The starting design was a 119-residue nanobody set against a mostly loop-built surface of the stromal cell-derived factor 2-like protein from Arabidopsis thaliana. All structures and binding outcomes here were computed, not measured.

Target sequence: YTSASAAASGKEGVEITYGSAIKLMHEKTKFRLHSHDVPYGSGSGQQSVTGFPGVVDSNSYWIVKPVPGTTEKQGDAVKSGATIRLQHMKTRKWLHSHLHASPISGNLEVSCFGDDTNSDTGDHWKLIIEGSGKTWKQDQRVRLQHIDTSGYLHSHDKKYQRIAGGQQEVCGIREKKADNIWLAAEGVYLPLNESSK

Starting nanobody, numbered sequentially rather than by an antibody scheme: EVQLVESGGGLVQPGRSLTLSCAASGFTVILYKVGWYRQAPGKQRELVAAIKYDKTKYADSVKGRFTISRDNAKNSIYLQMNSLRPEDTALYYCAREIRRGDEWVVDVWGQGTQVTVSS

This is the structural model for those sequences.
């Protein structure tokens, strides 16, 4: 499902670069991280984030952005352990978490918050690559740990009832579990910057 | 074990300057909203200055006299206090803030450092 055909370069998996717009697939359910302009009703009132069962979905694209004031720029590889932001492509809000309990599970709420000009530290996620990889690549098993709360981006299959449209809760939990594994799936992967040395 | 440790307080004469320091451990200061609060005797704790990314905010009573700064290499924040007045006398706290809904809440406090401005 590589949109850029970068696999023709002979490398395993396409590099994820800053500026790439990607879908994040939950490993166990195969659902993609999804959002749209519907707020949580009984929660925080912030824009909802869910796992979406369909593959064709314009609301599952997330743009990889660095933390403001750091040196990373468009086209740079995303290193293991980097802190990043993920901007929802259609609504321009940032993947966010905070000290608010989800009414579904009681876990940390994950939402979209802010806009193009308003981002804050609740939008910061540490990229944790499983295994020995040094940079983030397509189909690689990763976790995203929220900086402020220490919660891992998490979803589940059968523990709670599905939301309308067959969607699933996405939340944060502080325990490292199999259900915190995500893969970069479909997307527009911007070319890796070439270094002069 | 997230910690904030303040230093640099003391007794000073009005019109003089002090620099407060706050060393952070267990977390990286550039990734958080951090700041200084103070509590004078008989008063509630109030925000003095905060820094988030490259943006700073100051209480009206200290604007133009105090400057917050961050040294990412030393994982520390500072409060430069110029033109000190007796009403600046307080216990000064370093703090880390995180989001809860639409508000910021302090999740880590330092133990505080005393600043006394007196003739």
């Amino acid at each position: 499902y590589t949109s850029a055909s970068a696999a023709a370069s002979g490398k395993e998996g396409v590099e994820i670069t800053y500026g790439s717009a990607i879908k994040l697939m939950h490993e166990k359910t195969k659902f993609r991280l999804h959002s749209h302009d519907v707020p949580y009703g009984s929660g925080s009132g912030q824009q909802s984030v869910t796992g979406f069962p369909g593959v064709v979905d314009s609301n599952s694209y997330w743009i990889v952005k660095p933390v403001p004031g750091t040196t990373e720029k468009q086209g740079d590889a995303v290193k293991s352990g980097a802190t990043i932001r993920l901007q929802h492509m259609k609504t321009r809000k940032w993947l966010h978490s905070h000290l608010h309990a989800s009414p579904i599970s009681g876990n940390l709420e994950v939402s979209c918050f802010g806009d193009d000009t308003n981002s804050d530290t609740g939008d910061h996620w540490k990229l944790i690559i499983e295994g020995s990889g040094k940079t983030w690549k397509q189909d690689q098993r990763v976790r995203l740990q929220h900086i402020d709360t220490s919660g891992y981006l998490h979803s589940h299959d059968k523990k709670y009832q599905r939301i309308a449209g067959g969607q699933q809760e996405v939340c944060g939990i502080r325990e490292k579990k199999a259900d915190n594994i995500w893969l970069a799936a479909e997307g527009v992967y911007l070319p890796l910057n070439e270094s002069s040395k | 074990e997230v910690q904030l440790v303040e230093s640099g307080g003391g007794l000073v004469q009005p019109g003089r300057s002090l620099t407060l320091s706050c060393a952070a451990s267990g977390f990286t200061v550039i990734l958080y909203k951090v700041g200084w609060y103070r509590q004078a005797p008989g008063k509630q704790r109030e925000l003095v200055a905060a820094i988030k990314y490259d943006k700073t905010k100051y209480a009206d009573s200290v604007k133009g006299r105090f400057t917050i700064s961050r040294d990412n290499a030393k994982n520390s924040i500072y409060l430069q206090m110029n033109s000190l007045r007796p009403e600046d006398t307080a216990l000064y706290y370093c703090a880390r803030e995180i989001r809860r809904g639409d508000e910021w809440v302090v999740d880590v406090w330092g133990q505080g450092t005393q600043v006394t401005v007196s003739s």

All three binding loops took part. In CDR1, Leu31 lay against the target's Val67 and Thr83, and Tyr32 against its Ile147 and Asp148. Tyr53 of CDR2 hydrogen-bonded to target His124 and the backbone of Asp120. From CDR3, Ile98 rested on target Leu99 and Asp148, while Arg99 formed a salt bridge with target Asp120.

## Mutant 1: V34T

V34T left predicted affinity about the same. Neither valine nor the similarly shaped, more polar threonine made steady contact with the target from this CDR1 position, and the starting design remained the parent.

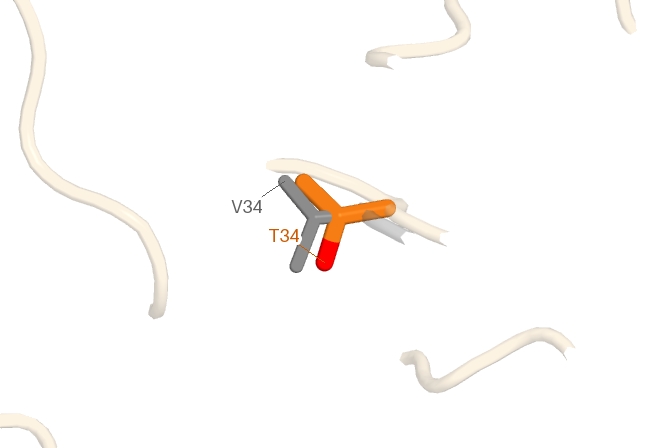
V34T, with the old side chain gray and the new one orange; target residues, blue in close-ups, are too distant to appear. Throughout, dashed lines are the polar contacts of just the one model drawn; a bond that most other predictions lack is treated as absent in the text.

## Mutant 2: I30R

I30R ranked level with the parent and was set aside. Ile30 in CDR1 had no steady contact, and the longer arginine only grazed target Val67 and Thr70. Elsewhere, binder Gly101 lost its backbone hydrogen bond to target Gln46.

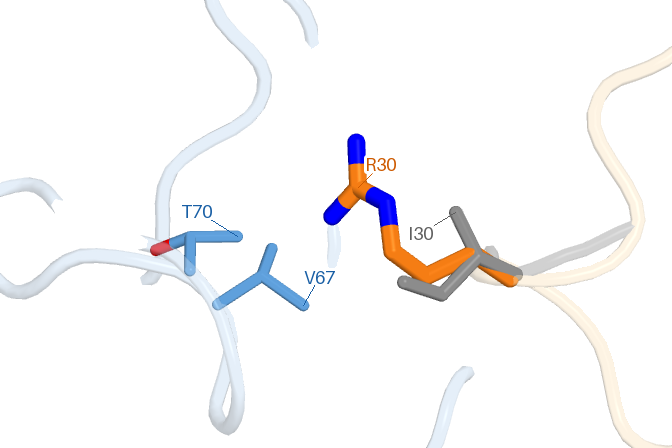
I30R with target Val67 and Thr70.

## Mutant 3: W104F

W104F made little difference to predicted binding and was not kept. Either aromatic ring in CDR3 lay against target Asp120. Binder Arg99 gained contacts while Tyr32 and Gly101 lost some, perhaps an even trade.

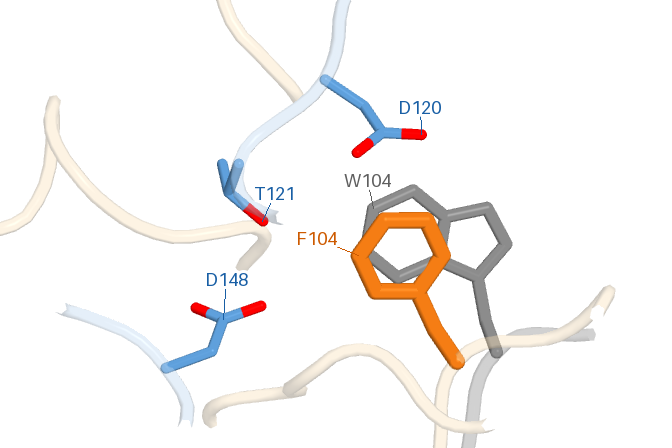
W104F with target Asp120, Thr121 and Asp148.

## Mutant 4: I98N

I98N was predicted to weaken binding greatly. Ile98 had packed against target Leu99 and Asp148, whereas the mutant could not be placed reliably. Polar asparagine was probably a poor substitute for a hydrocarbon side chain beside that leucine.

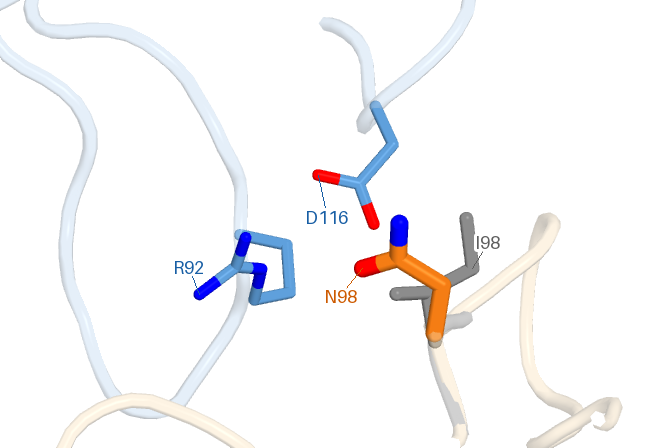
I98N, with the old binder laid onto the new pose, and target Arg92 and Asp116.

## Mutant 5: Y32L+G101Y

Y32L+G101Y brought a large predicted loss. Binder Tyr32 had hydrogen-bonded to the backbone of target Ile147, and Gly101 through its own backbone to target Gln46 and His98. No dependable pose emerged, and either the missing tyrosine or the added bulk could have been responsible.

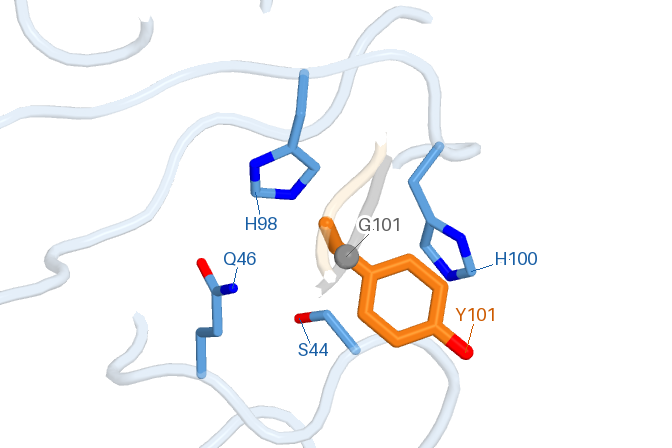
G101Y with target Ser44, Gln46, His98 and His100.

## Mutant 6: I30R+E97L

With I30R+E97L, predicted affinity increased, and this mutant became the parent. Arg30 again only brushed target Val67 and Thr70, and CDR3 position 97 had no steady contact before or after. Since I30R alone had been neutral, the gain pointed to E97L, although the contacts did not explain it.

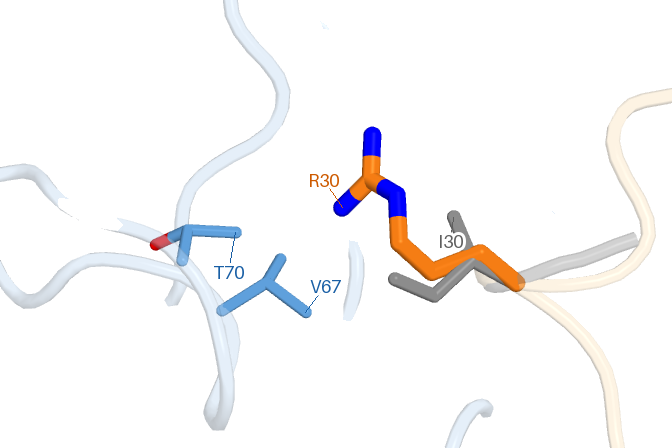
I30R beside target Val67 and Thr70.

## Mutant 7: K33I+W104F

K33I+W104F ranked far worse than the new parent. Lys33 in CDR1 had skimmed target Thr121, and Trp104 had leaned on target Asp120; the mutant's placement was uncertain. The earlier tolerance of W104F cast suspicion on K33I, but that change was not tested alone.

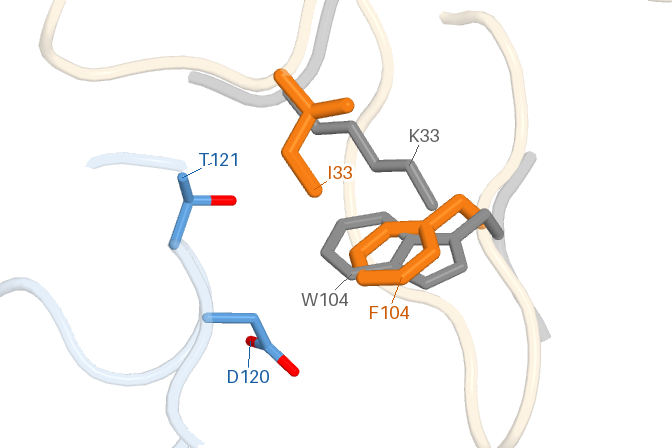
K33I+W104F with target Asp120 and Thr121.

## Mutant 8: K33W+D107S

The modelled interaction got much weaker with K33W+D107S. No reliable pose was found, even though binder Lys33 had hardly met the target and Asp107 in CDR3 had no steady contact. These charged residues may have helped shape the nanobody's own loops.

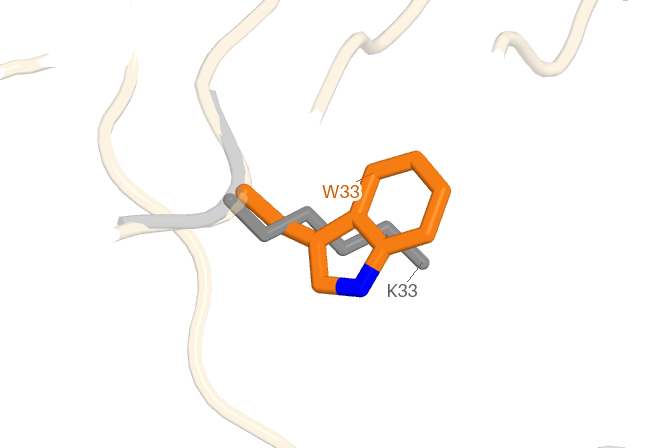
K33W, with the old binder laid onto the new pose and no target residue near enough to draw.

## Mutant 9: Y32W+I98K

Predicted affinity fell sharply with Y32W+I98K. The original residues had together covered target Leu99, Ile147 and Asp148, and their replacements gave no trustworthy pose. A larger ring may have crowded this patch, or a charge may have been costly to bury there.

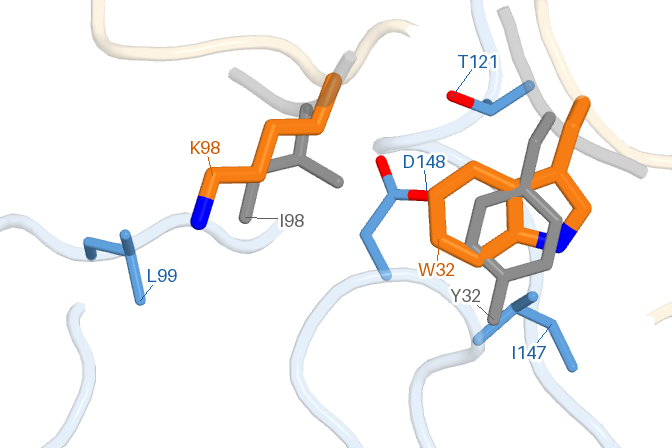
Y32W+I98K with target Leu99, Thr121, Ile147 and Asp148.

## Mutant 10: G101V

G101V gave a slight predicted gain and was carried forward. Glycine's backbone hydrogen bonds to target Gln46 and His98 gave way to valine packing against Ser44, His98 and His100. A compact nonpolar group plausibly suited the histidine rings, though contacts also shifted at binder Arg30, Tyr32 and Arg99.

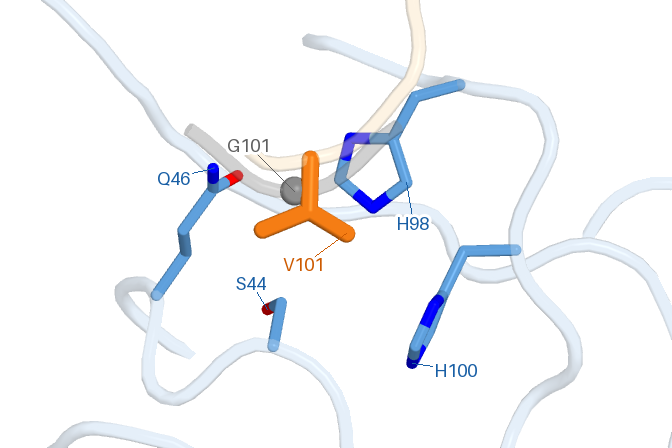
G101V with target Ser44, Gln46, His98 and His100.

## Mutant 11: L97Y

L97Y was predicted to weaken binding. Leucine had lightly touched target Asp148, while tyrosine found no steady partner. Binder Trp104 gained packing on target Thr121, but Lys52 lost its packing on target Asp120, as did Arg99 on target His98. The bulky ring may have displaced its neighbours.

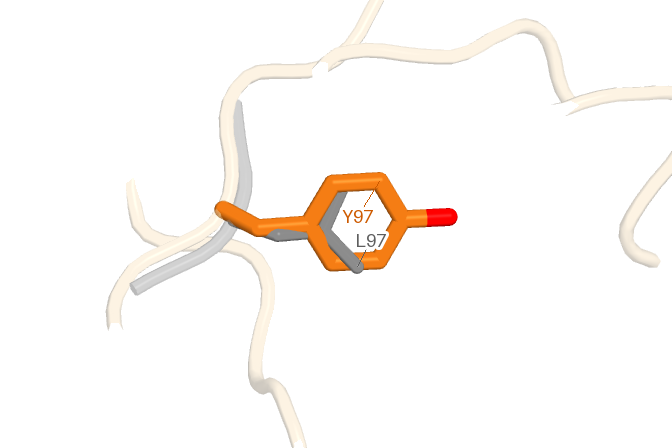
L97Y, with no target residue close enough to show.

## Mutant 12: W104F

On this parent, W104F ranked slightly better and was kept. Phenylalanine preserved the contact with target Asp120, and binder Arg99 gained packing against that same aspartate. The change had been neutral in the starting design, so its small benefit seemed to depend on the intervening changes.

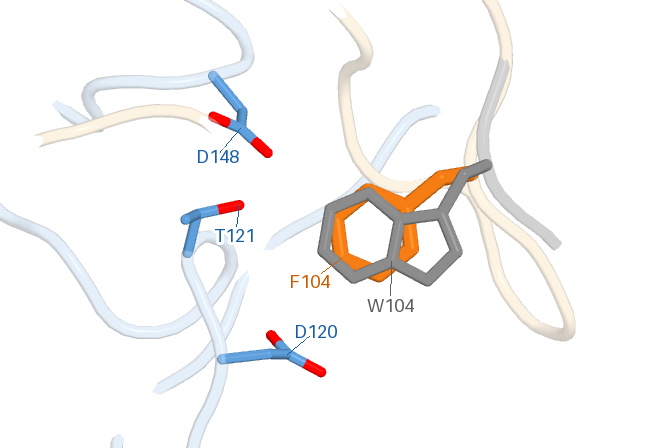
W104F beside target Asp120, Thr121 and Asp148.

## Mutant 13: L97E

The reversion L97E decreased predicted affinity, supporting leucine's role in the earlier gain. Both side chains merely grazed target Asp148, so the contacts offered little explanation. Glutamate might have been repelled by that aspartate; given the tyrosine result, a medium-sized nonpolar residue may also have supported CDR3 better.

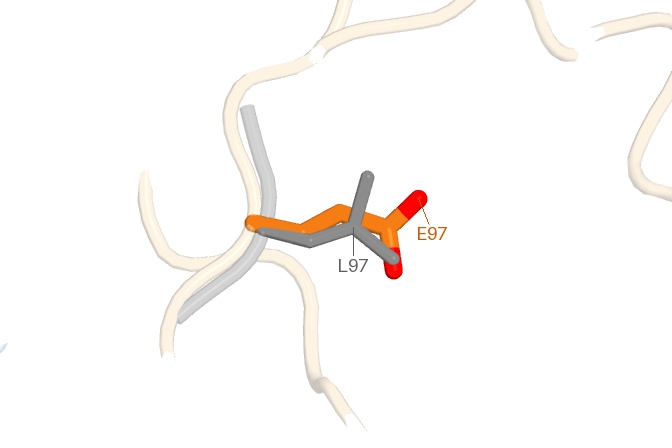
L97E, with no target residue within drawing range.

## Mutant 14: K33W+V101G

K33W+V101G produced a large predicted loss. Lys33 had brushed target Thr121, and Val101 had packed against target Ser44 and His100; the mutant had no dependable placement. Valine's earlier advantage over glycine was slight, making K33W the likelier cause.

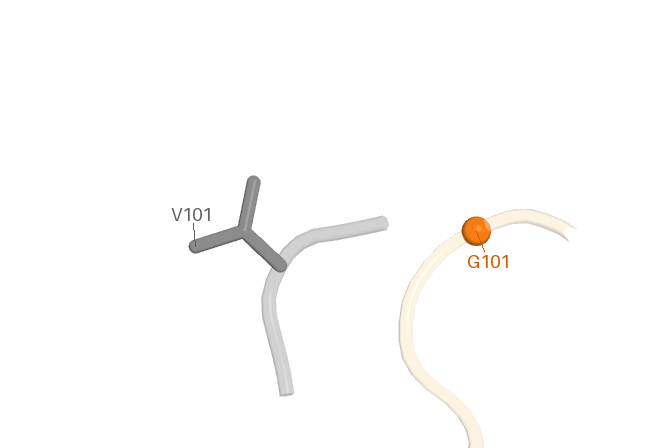
V101G, with the old binder laid onto the new pose and no target residue close enough to draw.

## Mutant 15: Y32Q+V101S

Y32Q+V101S ranked far below the parent. Gln32 still touched target Ile147 but hydrogen-bonded to Asp148 instead of the Ile147 backbone. Ser101 exchanged valine's packing for backbone hydrogen bonds to target Gln46 and His98, and binder Arg99 lost packing on target Asp120 and Gly122. The new polar contacts apparently did not compensate, though neither change could be singled out.

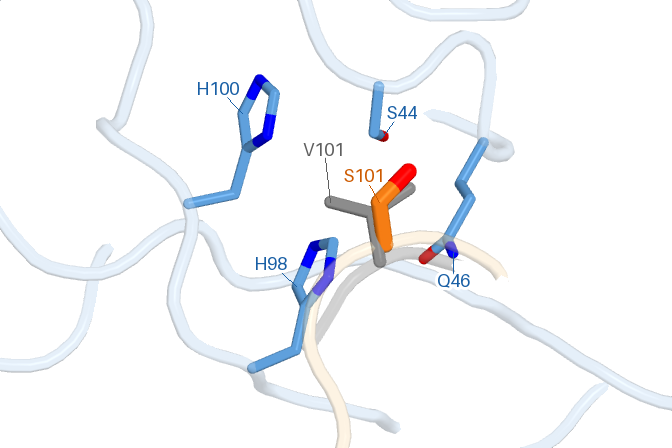
V101S with target Ser44, Gln46, His98 and His100.

## Mutant 16: Y32W+I98F

Y32W+I98F greatly weakened the modelled interaction. The parent's fit against target Leu99, Ile147 and Asp148 gave way to an unreliable pose. Both replacements were hydrophobic but larger, suggesting limited room at one or both positions.

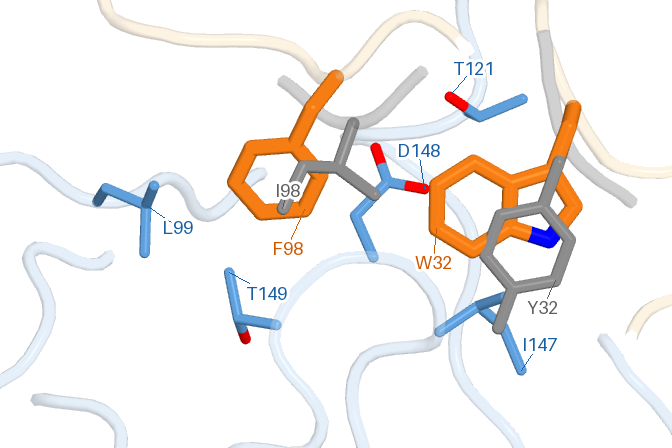
Y32W+I98F with target Leu99, Thr121, Ile147, Asp148 and Thr149.

## Mutant 17: Y32F+Y53L

Predicted affinity decreased steeply with Y32F+Y53L. Phe32 packed against target Ile147 and Asp148 but, lacking a hydroxyl, lost the hydrogen bond to the Ile147 backbone. Leu53 made only glancing contacts where tyrosine had packed broadly and hydrogen-bonded to target Asp120 and His124. Binder Leu31 also lost its backbone bond to His124. Either change, or both, could have driven the loss.

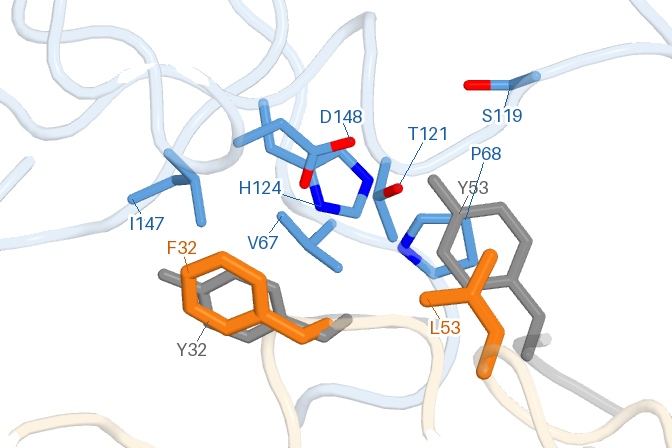
Y32F+Y53L with target Val67, Pro68, Ser119, Thr121, His124, Ile147 and Asp148.

## Mutant 18: V101Q

V101Q ranked worse, so valine stayed. Glutamine packed against target His98 and His100 and hydrogen-bonded to Gln46 and His100, but gave up the Ser44 contact, while binder Arg99 lost packing on target Asp120. The added bonds may not have repaid the cost of ordering a flexible polar side chain and stripping away its water.

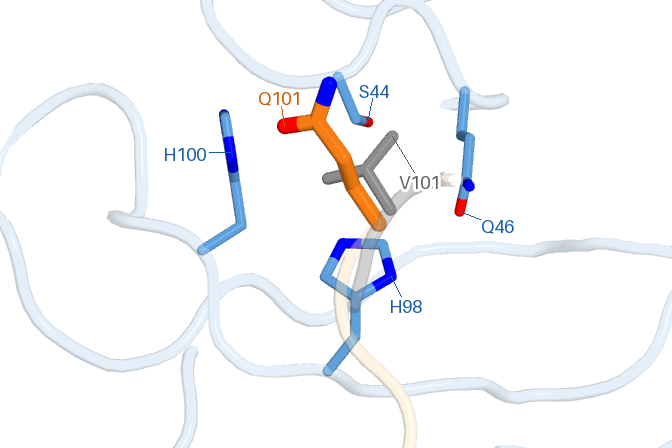
V101Q with target Ser44, Gln46, His98 and His100.

## The final design

The best design was mutant 12, carrying I30R+E97L+G101V+W104F. It ranked far better than the start, and its interface was predicted with confidence.

Final sequence: EVQLVESGGGLVQPGRSLTLSCAASGFTVRLYKVGWYRQAPGKQRELVAAIKYDKTKYADSVKGRFTISRDNAKNSIYLQMNSLRPEDTALYYCARLIRRVDEFVVDVWGQGTQVTVSS

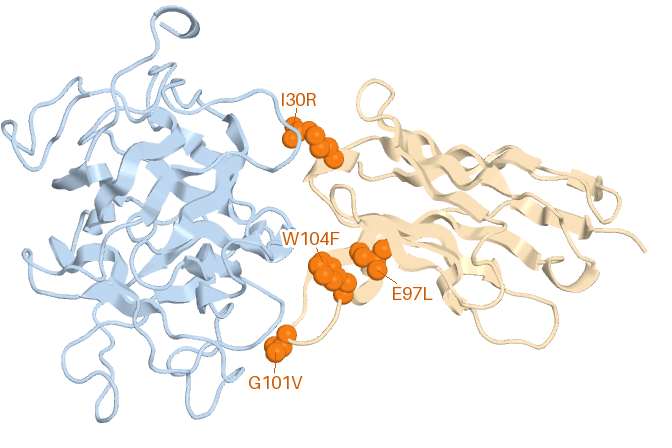
The final complex, with the target pale blue, the binder pale orange and side chains that differ from the start as orange spheres.

Against this target, the predictions favored keeping the binder's original core: Leu31 against target Val67 and Thr83, Tyr32 and Tyr53 supplying both rings and hydrogen bonds, and nonpolar Ile98 beside target Leu99. Target Asp120 was a focal point, met by the positive charge of binder Arg99 and surrounded by Lys52, Tyr53 and an aromatic residue at 104.

Around that core, they favored leucine at binder position 97 and, by slight margins, compact valine at 101 and phenylalanine at 104; Arg30 showed no benefit alone. They argued against asparagine at 98, glutamate or tyrosine at 97, and trading valine's packing at 101 for polar contacts. Replacing binder Tyr32, Lys33 or Tyr53, or enlarging Ile98, also looked best avoided, although that evidence came only from paired changes.